Researcher: The target is the mannitol repressor from an unclassified Acinetobacter, possibly just one domain: MQDFDSYQEKMKLKHPKIFENASKVSNLFGESDRGATLIAAAILEYQLEEILFSFFRDIKSAKELLNGFNAPLGTFSSKIKISHALGLIEDDEYNQIEIFRKIRNQFAHEFNSLSFESKGVKERIINLSKPIDKTYGMRECFDSWFLTLNSSLLFRAEIIRKEKRKTRIFTNKPIRCNIVELKDKPIKK

The starting nanobody, numbered sequentially, is: QVQLQESGGGLVQPGGSLRLSCAASGSSISNYHIGWYRQAPGKQREQVATIYFNGNTRYADSVKGRFTISRDNAKNTVYLQMNSLKPEDTAVYYCNAREYVGGLLFPESWGQGTQVTVSS

This is the structural model for those sequences.
């Protein structure tokens, strides 16, 4: 127990973003199914944004792609696709995040009584949770897989930053055409 | 590692009450999610009630309004107050604990179980 307190304190000082993530995640516990879904999707989107910022150059155009009014990569769906296309998340992580997004969309578009036990949502959670541990209800399965996925992404931005990629320099020079100068110069003879 | 010991089970008539205790040792439960599960003969183990490290609770629909989960950090114990018991509540009740620290959820620990029988 005391070793955990020391470990927690060291992790807090060394990795403050991990404790920020843990604080956001704590809001999921005890929430309604709808509330838990919205929180989970928001955290995953934030994690993808951090991953993308760690990969992109630290410049204005990168910020404009990800944040702001009409940002081209400003939606959860666009961040998932670009992260996967750039190889910043694995195939299984992509598939799992997509399932969380689809569940979030079901709750966003359904005003009727919807829960993790509702047929369409339940089927998506089962796909996240294979193999199924039938000891747990659908909410526990959702929570467990979210936490697993969240933990797999916790250090991803740091890992990507350690690659220390450099801006490419392109030294090719275009071939110049001197048509105007040839026309204006007298022919020597 | 946390160790869990359930107690408080027994035979009770329909409409009666029992209080189950889940006493933890080896670790403080302050950073733990603690849950009660039950398994009736021939059925799958199912979630009954959970108390999260932050104090929030969650209940299975079948027990809402009848069961109350609570925590006593000074005694390192979690309780399940079971009121208005029905024959359908007959099962072995297990407590379960998972530590949540720094965004990490540690592997679960289970108690040995305590029998609750609701019969005339």
């Amino acid at each position: 127990m005391q070793d955990f307190d020391s470990y927690q304190e060291k992790m807090k000082l060394k990795h403050p973003k991990i404790f920020e993530n843990a604080s956001k995640v704590s809001n999921l516990f005890g929430e309604s199914d709808r509330g838990a879904t919205l929180i989970a999707a928001a955290i995953l989107e934030y994690q993808l944004e951090e991953i993308l910022f760690s990969f992109f150059r630290d410049i204005k155009s990168a910020k404009e792609l990800l944040n702001g009014f009409n940002a081209p990569l400003g939606t959860f769906s666009s961040k998932i696709k670009i992260s996967h296309a750039l190889g910043l998340i694995e195939d299984d992580e992509y598939n799992q995040i997509e399932i969380f997004r689809k569940i979030r969309n079901q709750f966003a578009h359904e005003f009727n009584s919807l829960s993790f036990e509702s047929k369409g949502v339940k089927e998506r959670i089962i796909n996240l949770s294979k193999p199924i541990d039938k000891t747990y209800g659908m909410r526990e399965c959702f929570d467990s897989w979210f936490l697993t996925l969240n933990s797999s992404l916790l250090f991803r931005a740091e890992i990507i930053r350690k690659e220390k990629r450099k801006t490419r320099i392109f030294t090719n020079k275009p071939i110049r055409c001197n048509i105007v100068e040839l026309k204006d110069k007298p022919i020597k003879k | 590692q946390v160790q869990l010991q359930e107690s408080g089970g027994g035979l009770v008539q329909p409409g009666g009450s029992l209080r189950l205790s889940c006493a933890a040792s080896g670790s403080s439960i302050s950073n733990y999610h603690i849950g009660w599960y039950r398994q009736a003969p021939g059925k799958q183990r199912e979630q009954v009630a959970t108390i999260y490290f932050n104090g929030n609770t969650r209940y299975a629909d079948s027990v809402k309004g009848r069961f109350t989960i609570s925590r006593d950090n000074a005694k390192n114990t979690v309780y399940l107050q079971m009121n208005s018991l029905k024959p359908e509540d007959t099962a072995v009740y297990y407590c379960n604990a998972r530590e949540y620290v720094g965004g990490l959820l540690f592997p679960e620990s289970w108690g040995q179980g305590t029998q609750v029988t609701v019969s005339s």

Modeller: All structures and binding effects here are computed, and none has been tested experimentally.

Researcher: Do Ser27 to Thr, Asn56 to Glu, Thr57 to Ala and Leu105 to Phe compromise recognition? Asn56 hydrogen-bonds to the target's Phe29 backbone, Leu105 meets target Leu147, and the others make glancing contacts.

Modeller: Yes, predicted recognition is compromised. No reliable complex emerges, so the cause is unclear.

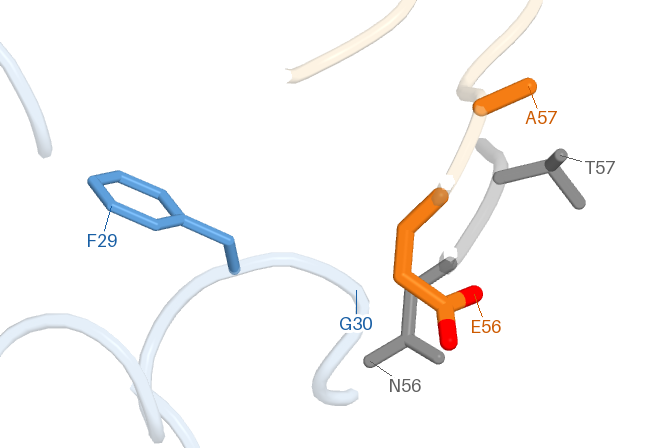
Asn56 to Glu and Thr57 to Ala near target Phe29 and Gly30, with old side chains gray, new ones orange and target residues blue. Here and below, any dashes link polar atoms that lie close in one sampled model; the discussion ignores those that don't recur across predictions.

Researcher: Do Asn56 to Asp, Thr57 to Pro, Arg58 to Met and Tyr100 to Gly help, or are they a liability? Arg58 salt-bridges target Asp33, while Tyr100 bonds to the target's Ala22 backbone and rests against Val25 and Phe29.

Modeller: They're a large predicted liability, leaving the pose uncertain. Losing both a charge pair and an aromatic ring probably costs too much.

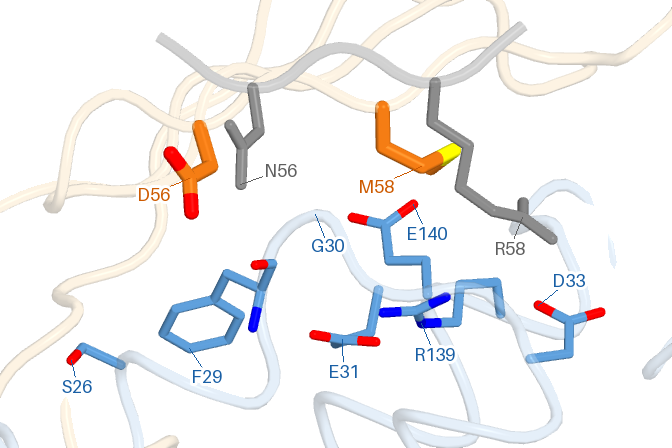
Arg58 to Met and Asn56 to Asp near target Phe29, Asp33 and Arg139.

Researcher: Would Phe53 to Trp, Asn56 to Ile, Thr57 to Val and Glu108 to Asp improve on the working design? Phe53 lies against target Ser26 and Phe29, and Glu108 hydrogen-bonds to target Tyr136.

Modeller: No, they're a big step backward in the predictions, with no dependable pose. Isoleucine cannot make Asn56's side-chain hydrogen bond, which may contribute.

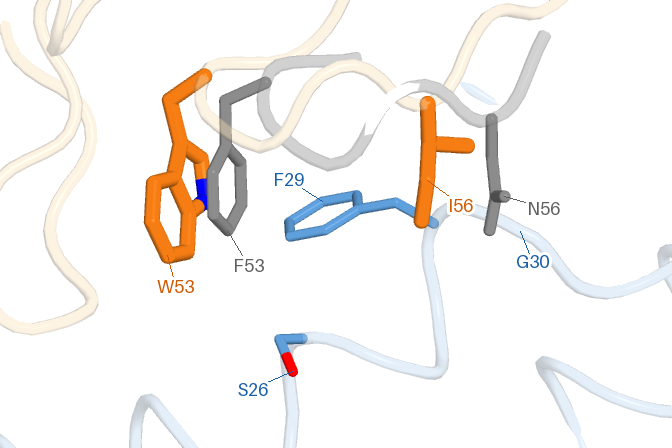
Asn56 to Ile and Phe53 to Trp beside target Ser26, Phe29 and Gly30.

Researcher: Does recognition suffer with Phe53 to Tyr and Arg98 to Val? Arg98 only grazes target Ser144.

Modeller: Yes, predicted recognition suffers. The binder finds no settled position, and the old contacts don't explain why.

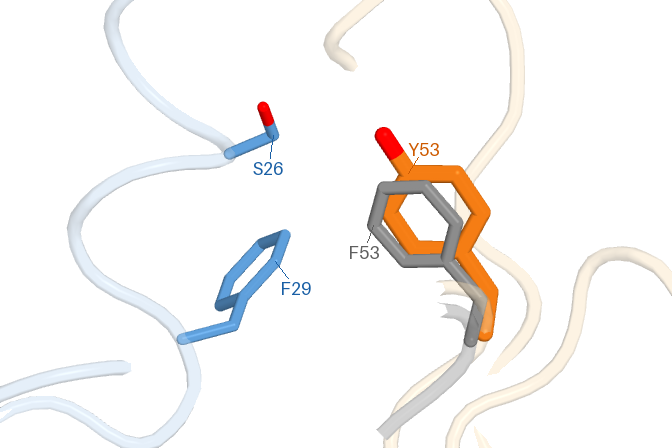
Phe53 to Tyr beside target Ser26 and Phe29.

Researcher: Are Asn31 to Tyr, Tyr52 to Leu, Tyr100 to Ile and Gly102 to Ala a gain or a liability? Both original tyrosines touch target Phe29, while Asn31 and Gly102 hardly reach the target.

Modeller: A serious predicted liability, without a trustworthy pose. Aliphatic side chains may cover Phe29 less well than the two rings.

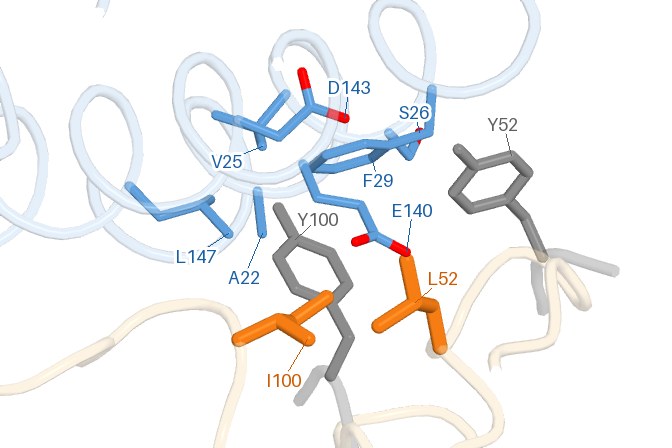
Tyr100 to Ile and Tyr52 to Leu around target Ala22, Val25 and Phe29.

Researcher: Is a design with His33 to Phe and Gly103 to Val an improvement? His33 contacts target Phe29, and Gly103 brushes target Ala22.

Modeller: No, it's a predicted step backward. Its placement is unresolved, and either mutation could be responsible.

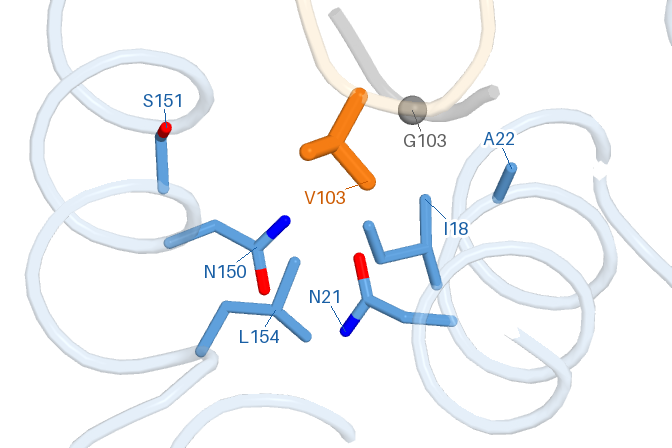
Gly103 to Val near target Ile18, Ala22 and Leu154.

Researcher: Do Ser28 to Ala, Thr57 to Ile, Gly102 to Ser and Gly103 to Val compromise recognition? Ser28 has no lasting contact, Thr57 skims target Gly30, and the glycines skim the target helix around Ala22.

Modeller: Yes, severely, in the predictions, and no clear pose forms. Replacing both glycines might restrict the shape of the binder's CDR3 loop.

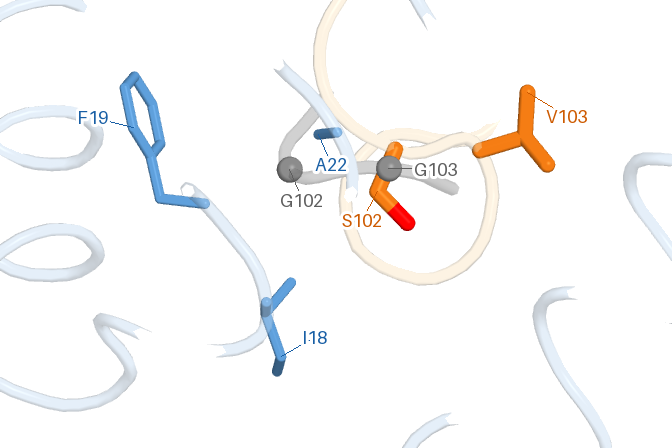
Gly102 to Ser and Gly103 to Val near target Ile18, Phe19 and Ala22.

Researcher: Do His33 to Leu, Arg58 to Tyr, Val101 to Gln and Gly103 to Ile help or hurt? Val101 touches target Gln8, and Arg58 has its salt bridge.

Modeller: They're predicted to hurt badly, with no credible docking. Tyrosine cannot supply the charge that pairs with target Asp33, one possible cause.

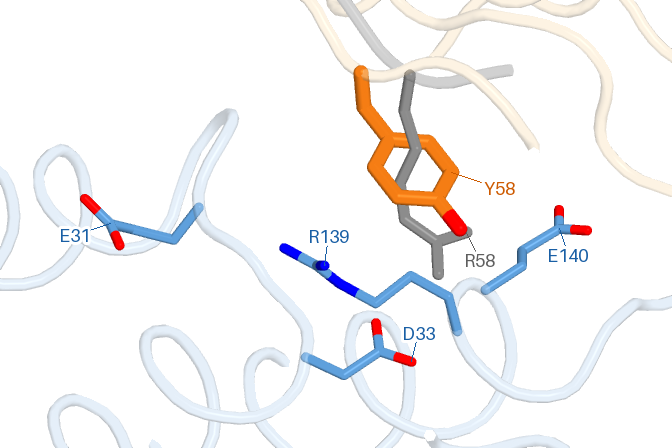
Arg58 to Tyr near target Glu31, Asp33 and Arg139.

Researcher: Would Gly102 to Phe with Phe106 to Thr beat the working design? Gly102 just brushes target Ile18, Phe19 and Ala22, and Phe106 makes no steady contact.

Modeller: Yes, it's a predicted improvement and becomes the working design. Phe102 nestles among target Tyr7, Gln8, Met11 and Phe19, while Thr106 stays clear and binder Tyr37 loses target Tyr136. The ring likely fills a largely hydrophobic space that glycine leaves empty, though the mutations aren't tested separately.

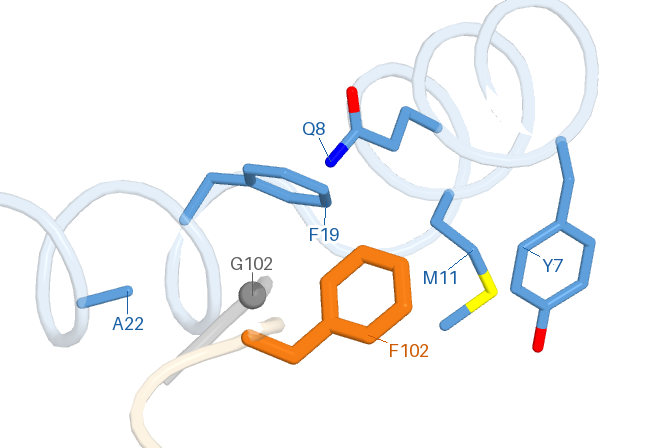
Gly102 to Phe among target Tyr7, Gln8, Met11 and Phe19.

Researcher: Do Glu99 to Arg and Leu104 to Met compromise recognition? Glu99 now has no stable partner, and Leu104 sits against target Ser151.

Modeller: No, predicted recognition improves, and both carry forward. Arg99 lies along target Phe4 and salt-bridges Asp5, and Met104 keeps the Ser151 contact. Placing a positive charge near that aspartate plausibly helps, although binder Asn54 loses its bond to target Ser26.

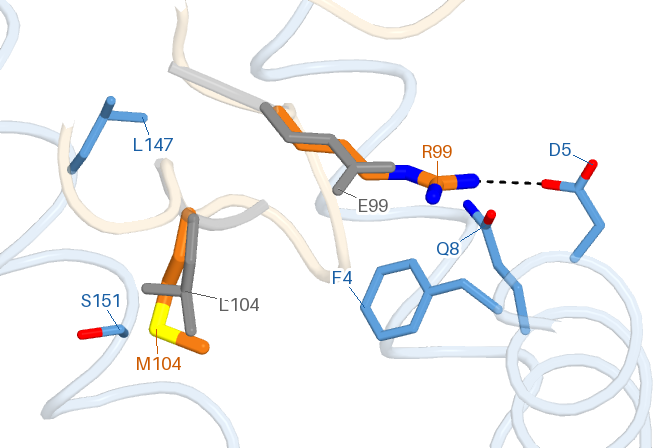
Leu104 to Met and Glu99 to Arg with target Phe4, Asp5 and Ser151.

Researcher: Are Phe53 to Val and Gly103 to Arg an asset or a liability? Phe53 still meets target Ser26 and Phe29, and Gly103 grazes target Ala22 and Leu147.

Modeller: A major predicted liability. Val53 loses contact, and Arg103 reaches target Phe155 and makes a backbone hydrogen bond with Ser151. Binder Tyr100 shifts toward target Leu147, giving up Ala22, Ser26 and Phe29. The long arginine may force a new pose at Tyr100's expense.

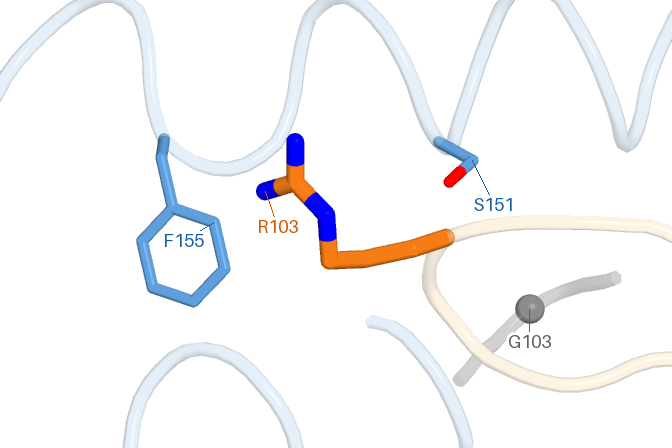
Gly103 to Arg with target Ser151 and Phe155, the old binder overlaid on the new pose.

Researcher: Would Asn31 to Asp and Asn56 to Asp be an improvement? Asn31 grazes target Gln8, while Asn56 bonds to the target's Phe29 backbone and touches Gly30.

Modeller: No, a predicted step backward. Asp31 sits near target Asp5, and binder Glu108 nears target Asp133, both probably repulsive. Asp56, lacking an amide donor, loses its bond to the Phe29 backbone, and binder Asn54 loses its own.

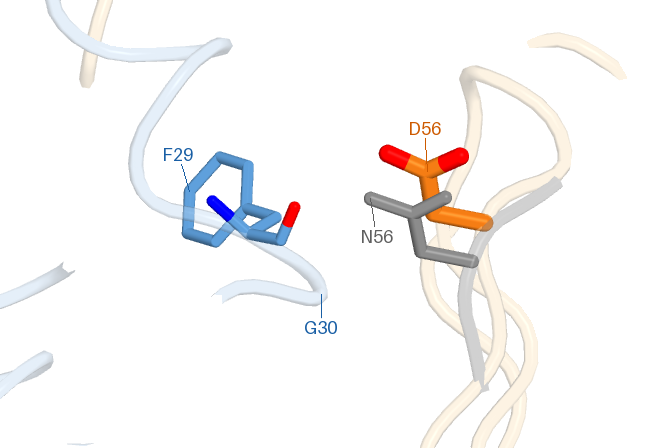
Asn56 to Asp beside target Phe29 and Gly30.

Researcher: Is recognition compromised by Asn31 to Arg, Tyr32 to Phe, Gly103 to Val and Glu108 to Pro? Asn31 and Gly103 touch only lightly, Tyr32 has no regular partner, and Glu108 hydrogen-bonds to target Tyr136.

Modeller: No, predicted recognition improves, and all four join the working design. Arg31 salt-bridges target Asp5, and Val103 fits against target Ala22 and Leu154. Phe32 stays unengaged, and Pro108 gives up the hydrogen bond. Binder Met104 gains target Leu147 and Thr148, and Asn54 regains Ser26. Charge pairing and hydrophobic fit may share the credit. Val103 also appears in two losing designs, so its neighbors probably matter.

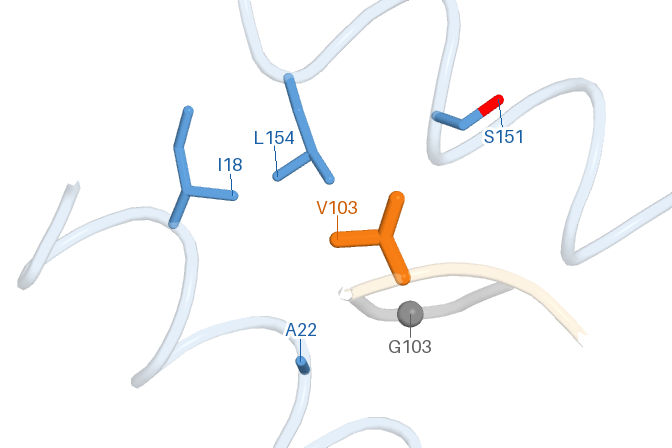
Gly103 to Val among target Ile18, Ala22, Ser151 and Leu154.

Researcher: Do Asn54 to Ile and Tyr100 to Gln improve binding or impair it? Asn54 bonds to the target backbone at Ser26 and Phe29, and Tyr100 spans target Ala22, Val25, Ser26 and Phe29.

Modeller: They sharply impair predicted binding, and the pose becomes unreliable. Removing the amide and the ring together likely loosens the hold around Phe29.

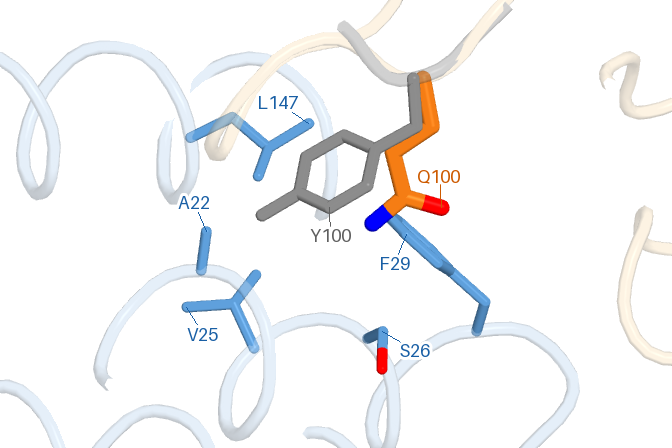
Tyr100 to Gln near target Ala22, Val25 and Phe29, overlaid on the earlier pose.

Researcher: Do Arg31 to Phe, Arg58 to Leu, Val101 to Ala and Thr106 to Ile make a better design? The arginines pair with target Asp5 and Asp33, and Val101 and Thr106 now touch target Phe4.

Modeller: No, a large predicted step backward, with no convincing complex. Two salt bridges go at once, including Arg58's, whose side chain probably also helps organize contacts with target Gly30 and Glu31.

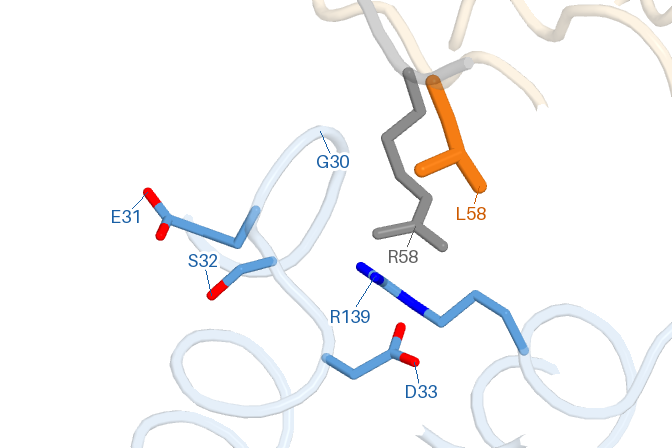
Arg58 to Leu near target Gly30, Glu31, Asp33 and Arg139.

Researcher: Do Tyr52 to Asn and Val103 to Ala compromise recognition? Tyr52 covers target Phe29 and Gly30, and Val103 contacts target Ala22 and Leu154.

Modeller: Yes, predicted recognition falls steeply, and the docking is uncertain. Both side chains shrink, presumably leaving gaps in two patches.

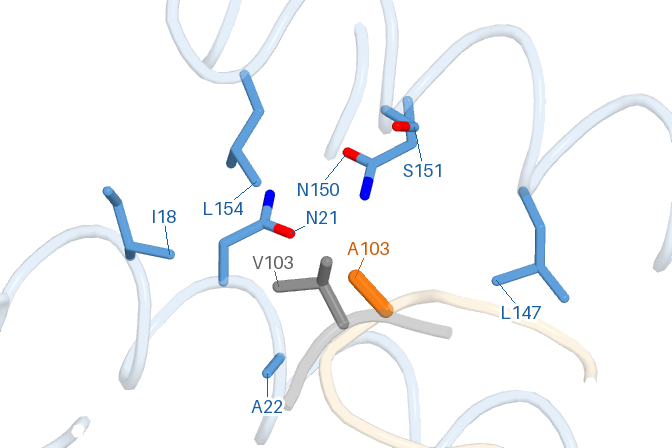
Val103 to Ala near target Ile18, Ala22 and Leu154.

Researcher: Are Arg31 to Tyr, Tyr52 to Leu, Phe53 to Ile and Tyr100 to Phe helpful or harmful? Arg31 pairs with target Asp5, and the three rings surround target Phe29.

Modeller: Very harmful, by prediction, with no stable placement. Every design replacing Tyr52 fares badly, suggesting its ring matters, though it never changes alone.

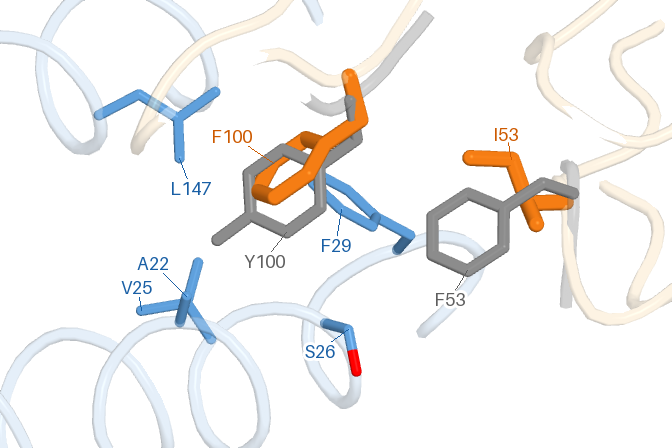
Tyr100 to Phe and Phe53 to Ile near target Val25, Ser26 and Phe29, overlaid on the earlier pose.

Researcher: Would Arg31 to Ser, Phe53 to Ser, Arg99 to Glu and Tyr100 to Phe improve on the working design? Both arginines pair with target Asp5, and both rings touch target Ser26 and Phe29.

Modeller: No, it's predicted to be roughly equal, so the working design stays. Ser31 and Ser53 disengage, and Glu99 only grazes target Phe4. Phe100 loses the hydrogen bond but keeps target Ala22, Val25 and Phe29. The ring may therefore matter more than the hydroxyl, but the contacts don't explain why losing both salt bridges costs so little.

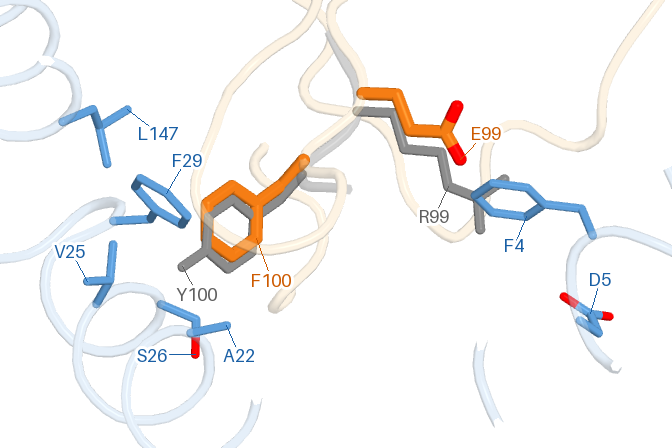
Tyr100 to Phe and Arg99 to Glu with target Phe4, Asp5, Ala22 and Phe29.

Researcher: Which design is best overall?

Modeller: The one carrying Arg31, Phe32, Arg99, Phe102, Val103, Met104, Thr106 and Pro108. It is predicted to bind far better than the start, with moderate confidence in its interface: QVQLQESGGGLVQPGGSLRLSCAASGSSISRFHIGWYRQAPGKQREQVATIYFNGNTRYADSVKGRFTISRDNAKNTVYLQMNSLKPEDTAVYYCNARRYVFVMLTPPSWGQGTQVTVSS

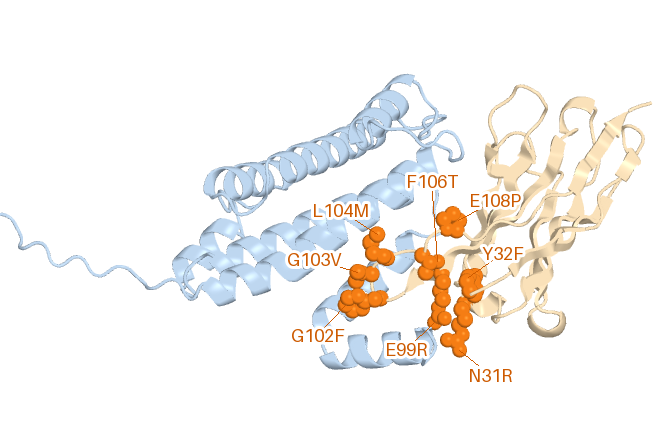
The final complex, with the target pale blue, the binder pale orange and side chains differing from the start as orange spheres.

Researcher: What does this target want from a binder?

Modeller: The predictions favor aromatic rings at binder positions 52 and 100 around target Phe29, asparagines at 54 and 56 to bond to the nearby backbone, and Arg58 opposite target Asp33. They also favor a hydrophobic CDR3 tip: Phe102, which ends up against target Met11, Ile18 and Phe155, Val103 against Ala22 and Leu154, and Met104 and Leu105 against Leu147. Arginines at 31 and 99 suit target Asp5 but, like Phe53, appear replaceable in at least one combination.

They disfavor removing the rings at 52 or 100, replacing those asparagines or Arg58, and putting arginine at 103. Since mutations always come in groups, each preference remains an inference.